Side-chain replacements in a minibinder against nucleoside diphosphate kinase regulator

The target, nucleoside diphosphate kinase regulator from Pseudomonadaceae: MRQIAQPIITQTDYQQLDRLLDSLEEFGPAAEALEEELERAKVVPPDEAEGVVTMHSQVHCREEGSGKEYHLRLVYPNEAREEGTVSVLTPVGSALLGQTIGQRVECTAPGGKTLHLSLLELEPTAKAVGY

The starting binder, a 66-residue miniprotein: GITFEEFEELVGDVPSDNSEVAMDLMLKYGNIYYKYKEGDMTEEEALEELEKLKEKYLEIVRAAQQ

Computed backbone of the complex, before any changes:
């Protein structure tokens, strides 16, 4: 049971994700997975999440079955409008949140297929541009 | 037209040696589904987008069988 690493989630992300879940009229499997993740998360200040996938992180990962690499930005559902974004309320998005670079994560696709992703790198975000 | 459940079954039916296709379908499906749930896309628009994804995938499978 305690075979799964405890996700690390910033205080700000935790609060926003909790509000997101409270706003949903129905839970799907991804929302249930996110809720369980929040329940077992280690909640940290923003400056203690170095190397951790947080909301709005740009993540470089590799799908191990094919070896194909992806560059994904983890976002809230209403922000998933562009190529390369992935909503936290998807199997891939919920599997990425709170994980540390260097880890291999599993995500369960619709229909029960399991995919394995190796987390290779976090890329700098654009927020340093003056927003 | 295809339903959300039928599309999910399509993703689950992708052979394991085509995990790239499964990953790509899953990413696109997730974004379409949650645009619909957030009100950014109607159910009809979402299902139409899923139908396009299904047809693209079936063309890939059909070409490989020739």
């Amino acid at each position: 049971m305690r075979q799964i690493a405890q996700p690390i989630i910033t205080q700000t992300d935790y609060q926003q994700l909790d509000r997101l879940l409270d706003s949903l009229e129905e839970f799907g499997p991804a929302a249930e997975a996110l809720e369980e993740e929040l329940e077992r998360a280690k909640v940290v200040p923003p400056d203690e999440a170095e190397g951790v996938v947080t909301m709005h992180s740009q993540v470089h990962c590799r799908e191990e079955g094919s070896g194909k690499e992806y560059h994904l930005r983890l976002v809230y559902p209403n922000e998933a409008r562009e190529e390369g974004t992935v909503s936290v309320l998807t199997p891939v998005g919920s599997a990425l949140l709170g994980q540390t670079i260097g880890q291999r994560v599993e995500c369960t696709a619709p229909g029960g297929k399991t995919l394995h992703l190796s987390l290779l790198e976090l890329e700098p975000t654009a927020k340093a541009v003056g927003y | 037209g295809i339903t959300f459940e039928e599309f999910e079954e399509l993703v689950g039916d992708v052979p394991s040696d085509n995990s790239e296709v499964a990953m790509d379908l899953m990413l696109k499906y997730g974004n379409i589904y949650y645009k619909y749930k957030e009100g950014d896309m109607t159910e009809e628009e979402a299902l139409e987008e899923l139908e396009k994804l299904k047809e693209k995938y079936l063309e890939i499978v059909r070409a490989a069988q020739q």

The binder lays its second helix across the target's strands and loops. Binder M23, M26 and L27 cover a largely hydrophobic patch that includes target Y70, L72, V92 and L115. Target E63, K68 and K113 lie toward one end, and target P77 and R81 toward the other. All structures and binding outcomes here are computed predictions, and none comes from an assay. Each variant is compared with the parent sequence, the best design up to that point.

Variant 1. All told, the E20Y+L27S variant is predicted to bind far more weakly, with no reliable pose. In the parent, E20 forms a salt bridge with target K68, and L27 rests on target Y70, L72, V86 and V92. Tyrosine lacks the charge and serine the nonpolar bulk, so either loss could matter.

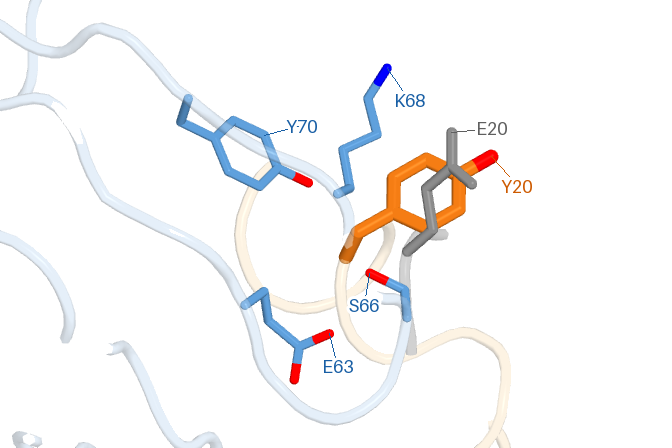
E20Y near target E63, K68 and Y70, with the old side chain gray, the new one orange and target residues blue. Each close-up shows one of several predicted models, with close polar atoms joined by dashes; only those that persist from model to model count as bonds in the text.

Variant 2. With E5D+Y34F, the modelled association improves. Position 5, in the first helix, makes no lasting contact either way. F34 gives up tyrosine's hydrogen bond to the target L89 backbone, but stays against target P77, L89 and T90 and adds S87, suggesting that a plain ring fits well here. Both replacements are carried forward.

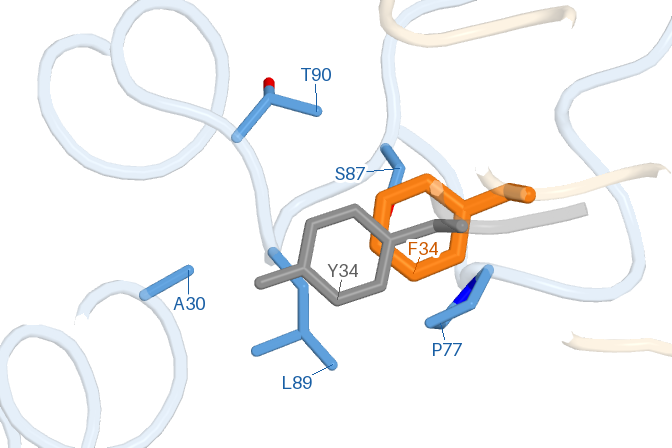
Y34F beside target P77, S87, L89 and T90.

Variant 3. The binder is modified through S16P+M26R+L27M, and its predicted affinity falls sharply, leaving no trustworthy pose. Loop residue S16 only grazes target K113, but M26 lies on target A109, P110 and L115, where arginine would probably bury a charge. Proline also constrains the loop, and methionine reshapes the contact with target Y70, L72 and V92.

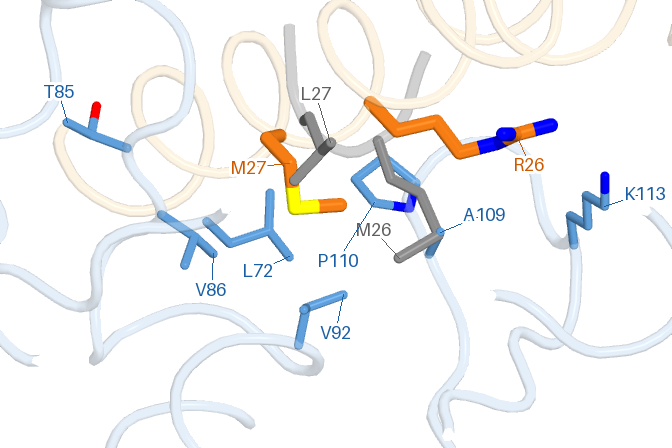
M26R+L27M among target L72, V92, A109 and P110.

Variant 4. The A22E+K35W variant is expected to bind much more weakly, and its placement is uncertain. Both sites are in the second helix, A22 against target K113 and K35 against target R81. Glutamate or tryptophan may be too bulky there.

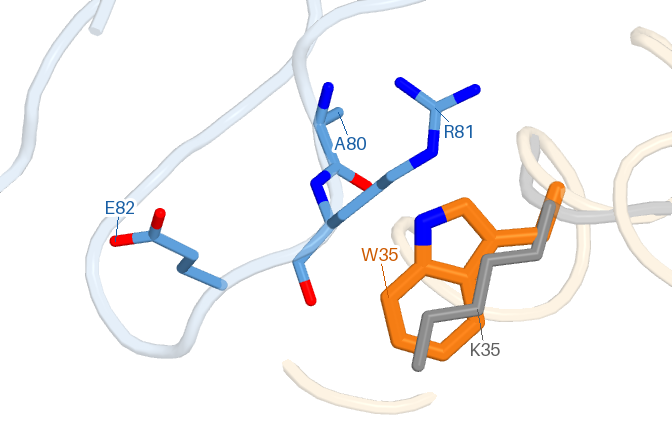
K35W, laid onto the parent's pose, near target A80, R81 and E82.

Variant 5. With S19N+N31I, the computed association strengthens. N19 keeps serine's hydrogen bond to target E63, drops the one to the target S66 backbone, and now leans on target E63 and L115. N31 only brushes the target, whereas I31 settles against target R81, plausibly along its nonpolar stem. Binder M26 also picks up target P91. Both replacements join the parent sequence.

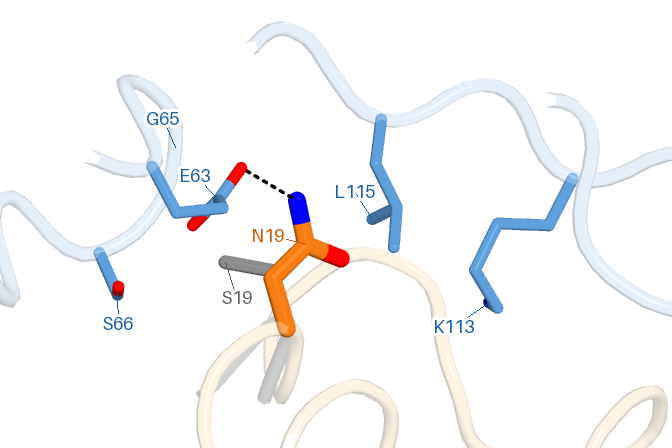
S19N beside target E63, S66 and L115.

Variant 6. The binder receives V11F+M23K+K35D, and its predicted affinity drops steeply, with no credible pose. M23 sits on target Y70, V92 and L117, a poor setting for lysine's charge. V11 touches target P110, where phenylalanine may crowd, and aspartate is unlikely to reproduce K35's hydrogen bond to the target R81 backbone.

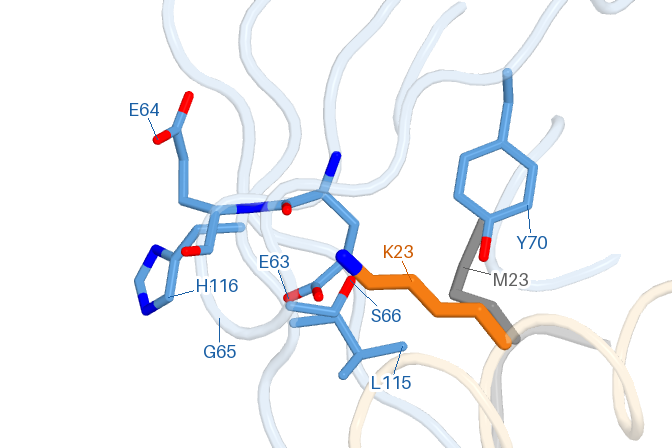
M23K, laid onto the parent's pose, near target E63, Y70 and L115.

Variant 7. Overall, the E8R+F34I variant is modelled as binding far more weakly. In the first helix, R8 touches target P110 just as E8 does. I34 keeps target P77 and S87 and gains A80, but loses L89 and T90. Lost ring packing is a plausible cause, though the charge reversal may contribute.

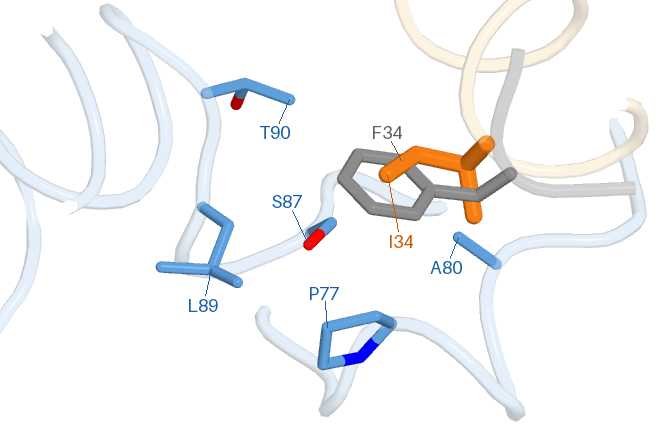
F34I among target P77, A80, S87, L89 and T90.

Variant 8. With E20P+I31L+E38D, the predicted association deteriorates greatly. P20 touches target S66, forfeits the salt bridge to target K68 and may strain the helix. L31 meets target V86 instead of R81. The shorter D38 barely reaches the target, whereas E38 rests on target P77 and N78. Binder M26 also loses target P91.

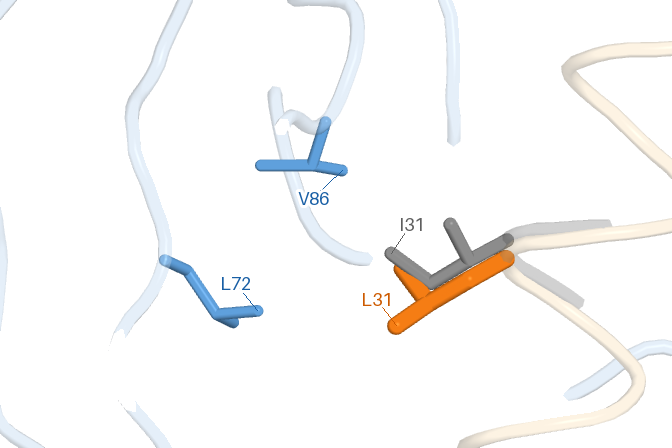
I31L, with the parent laid onto the new pose, near target L72 and V86.

Variant 9. The replacements are N19M+I31K, and computed affinity falls far, with no dependable pose. Methionine cannot supply N19's hydrogen bond to target E63, and lysine would put a positive charge beside target R81.

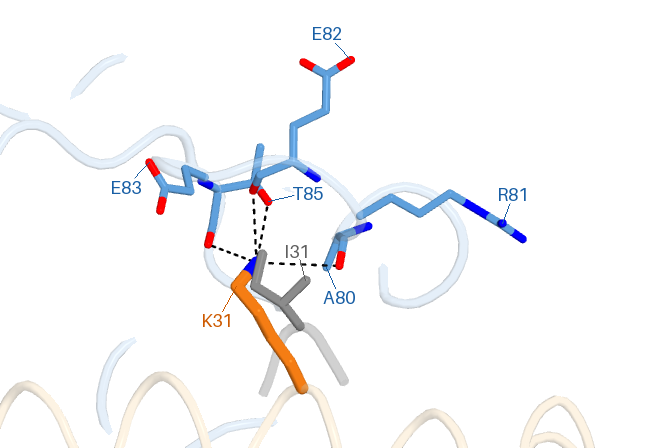
I31K near target R81, E82 and E83.

Variant 10. The M26F+I31K variant is predicted to bind much more weakly, and it too lacks a reliable pose. A rigid ring may not fit where M26 nestles among target P91, A109 and L115. The recurrence of I31K casts suspicion on lysine beside target R81, though it is never tested alone.

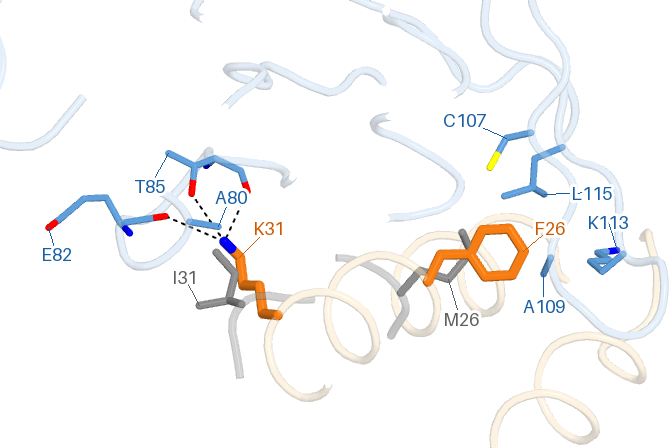
M26F+I31K near target E82, T85, A109 and L115.

Variant 11. With E8K+F34Y, the modelled association weakens. K8 has only a glancing contact with target P110. Y34 regains its hydrogen bond to the target L89 backbone but loses packing on L89 and T90. Binder F4 and D5 gain contacts, while V14 and A22 leave target K113 and M26 leaves target L115. The restored hydrogen bond apparently cannot offset these shifts.

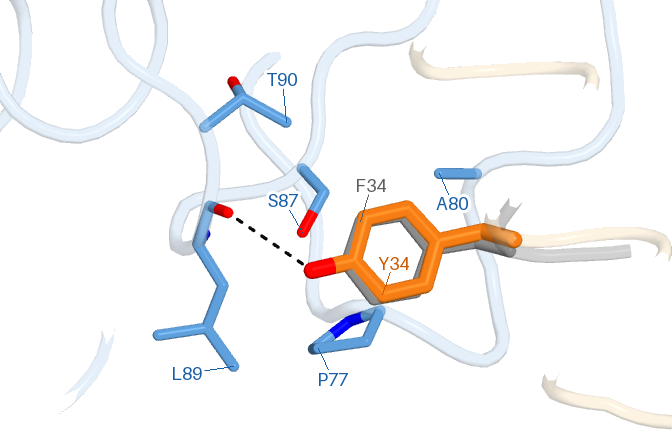
F34Y beside target P77, S87, L89 and T90.

Variant 12. The binder takes on L27K+E38Y, and its expected affinity plunges, with no convincing pose. Lysine brings a charge to leucine's hydrophobic seat on target Y70, L72 and V92, a likely penalty. Tyrosine may also fit poorly against target P77 and N78.

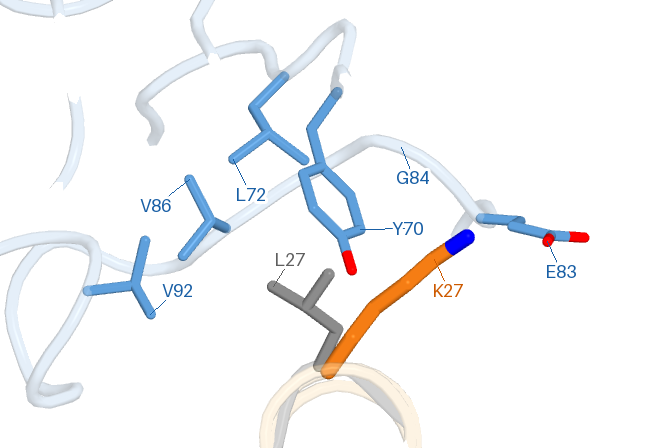
L27K, laid onto the parent's pose, near target Y70, L72 and V92.

Variant 13. All told, the G12A+D13N+G30Q variant is predicted to bind more strongly. Both glycines scarcely touch the target. At the end of the first helix, A12 now rests on target P110 and forms a backbone hydrogen bond with target K113, which N13 just brushes. Q30 hydrogen-bonds to the backbone of target T85 and S87 and lies against V86 and T90. Binder L27 gains target V86, while A22 loses target K113. Filling the space left by the glycines probably helps, and all three replacements are carried forward.

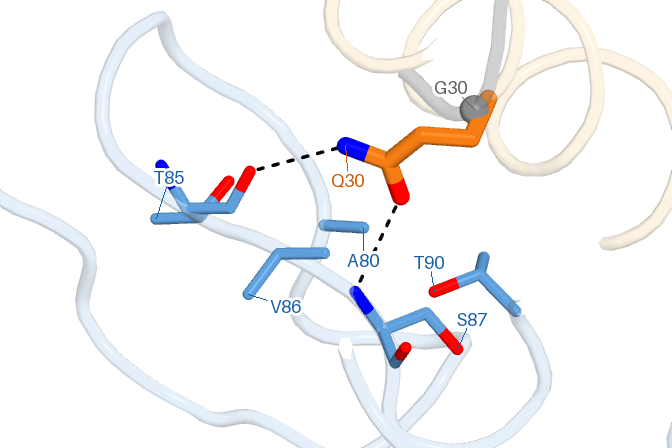
G30Q beside target T85, V86, S87 and T90.

Variant 14. With N19E+D40G, the computed association holds about level. E19 loses the hydrogen bond to target E63 but packs against target E63, G65 and L115. In the loop after the second helix, G40 gives up the salt bridge to target R81, while binder E38 gains target P77. Neither lost bond looks essential, although the changes could offset each other. The parent sequence stays.

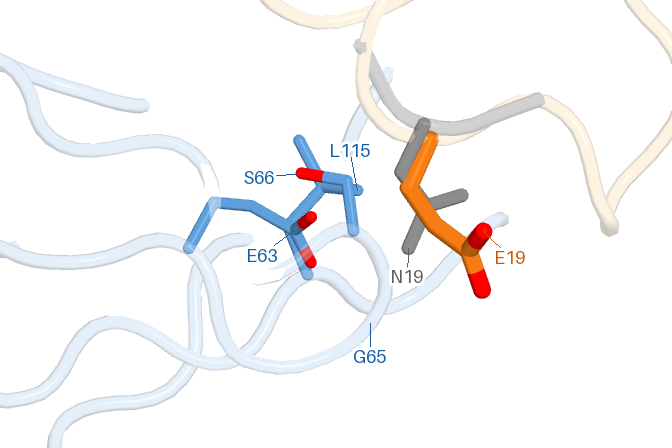
N19E near target E63, G65 and L115.

Variant 15. The binder is changed through S16Y+Q30R, and its predicted affinity falls heavily, leaving the pose unresolved. S16 is marginal to the interface, whereas Q30 fits against the backbone of target T85 and S87. Arginine may be too long there and lacks glutamine's side-chain hydrogen-bond acceptor, though the tyrosine could also interfere.

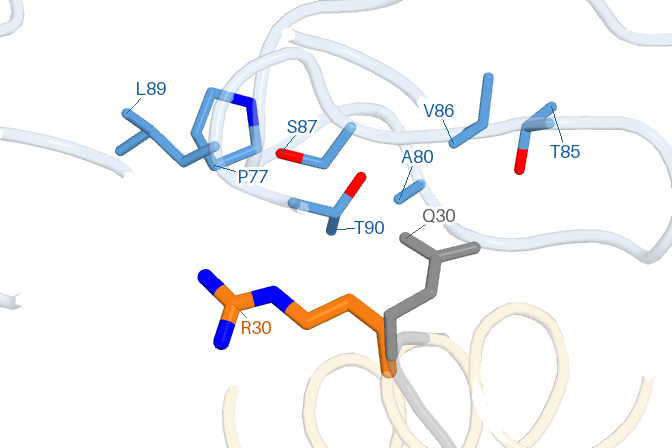
Q30R near target T85, V86, S87 and T90.

Variant 16. The I31A+D40G variant is expected to bind far more weakly. I31 lies on target R81 and E82 and D40 pairs with R81, but neither replacement keeps a steady contact. Despite some new contacts elsewhere, binder K35 loses its hydrogen bond to R81, and binder A12 and F34 lose packing. Since D40G is tolerated in variant 14, I31A is the likelier cause, perhaps compounded by the glycine.

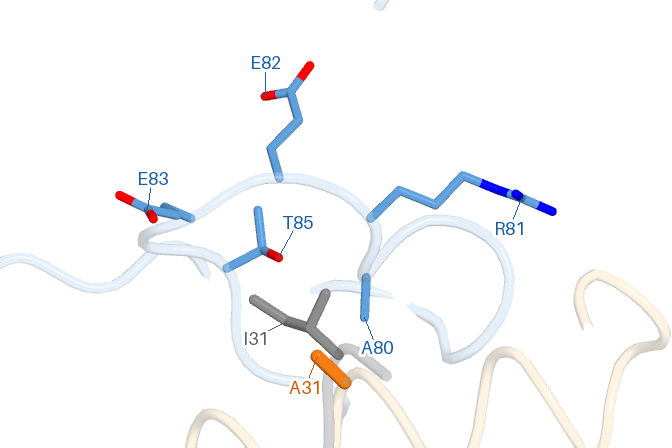
I31A near target R81 and E82.

Variant 17. With N19K+F34T+D40N, the modelled association deteriorates sharply. K19 stays on target L115 but trades target E63 for the T114 backbone. The small T34 keeps target P77 and A80 but loses S87 and L89, and N40 cannot form the salt bridge to target R81. Binder Q30 also loses target V86. As in variant 7, removing the ring may be costly.

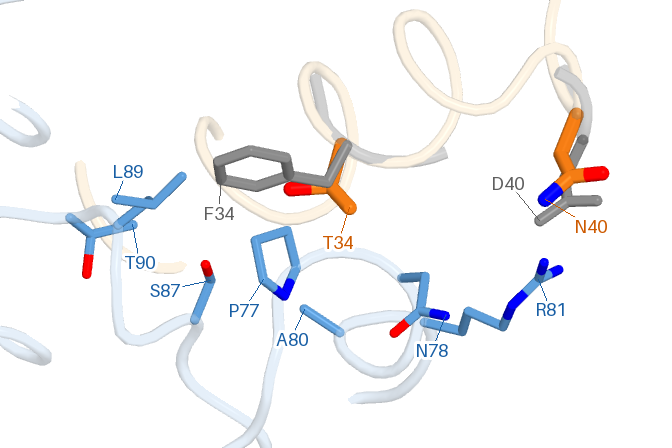
F34T+D40N near target P77, R81, S87 and L89.

The best design is variant 13, which carries E5D+G12A+D13N+S19N+G30Q+N31I+Y34F and is predicted to bind far better than the start, with a confidently modelled interface.

Its sequence: GITFDEFEELVANVPSDNNEVAMDLMLKYQIIYFKYKEGDMTEEEALEELEKLKEKYLEIVRAAQQ

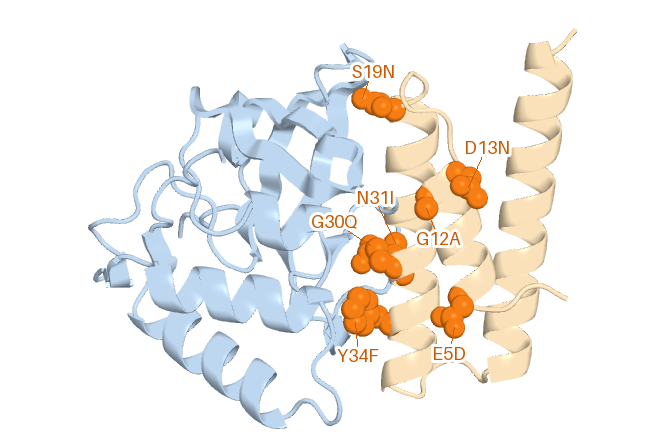
The final complex, with the target pale blue, the binder pale orange and side chains that differ from the start as orange spheres.

Because replacements always come in groups, preferences at single positions remain inferences. The predictions favor a second helix with hydrophobic M23, M26 and L27 over the patch around target Y70, V92 and L115. Farther along, they favor glutamine at 30 to meet the target backbone, isoleucine at 31 against target R81, and phenylalanine at 34 against target P77 and L89. Around this core, the best design keeps acidic E20 and D24 beside target K68, K35 on target R81, and backbone hydrogen bonds from A12 and V14 to target K113. Position 19 accepts asparagine or glutamate, and the salt bridge at 40 may be optional. The predictions argue against positive charge at 23, 26, 27, 30 or 31, against shrinking 27 or 31, and against losing the ring at 34.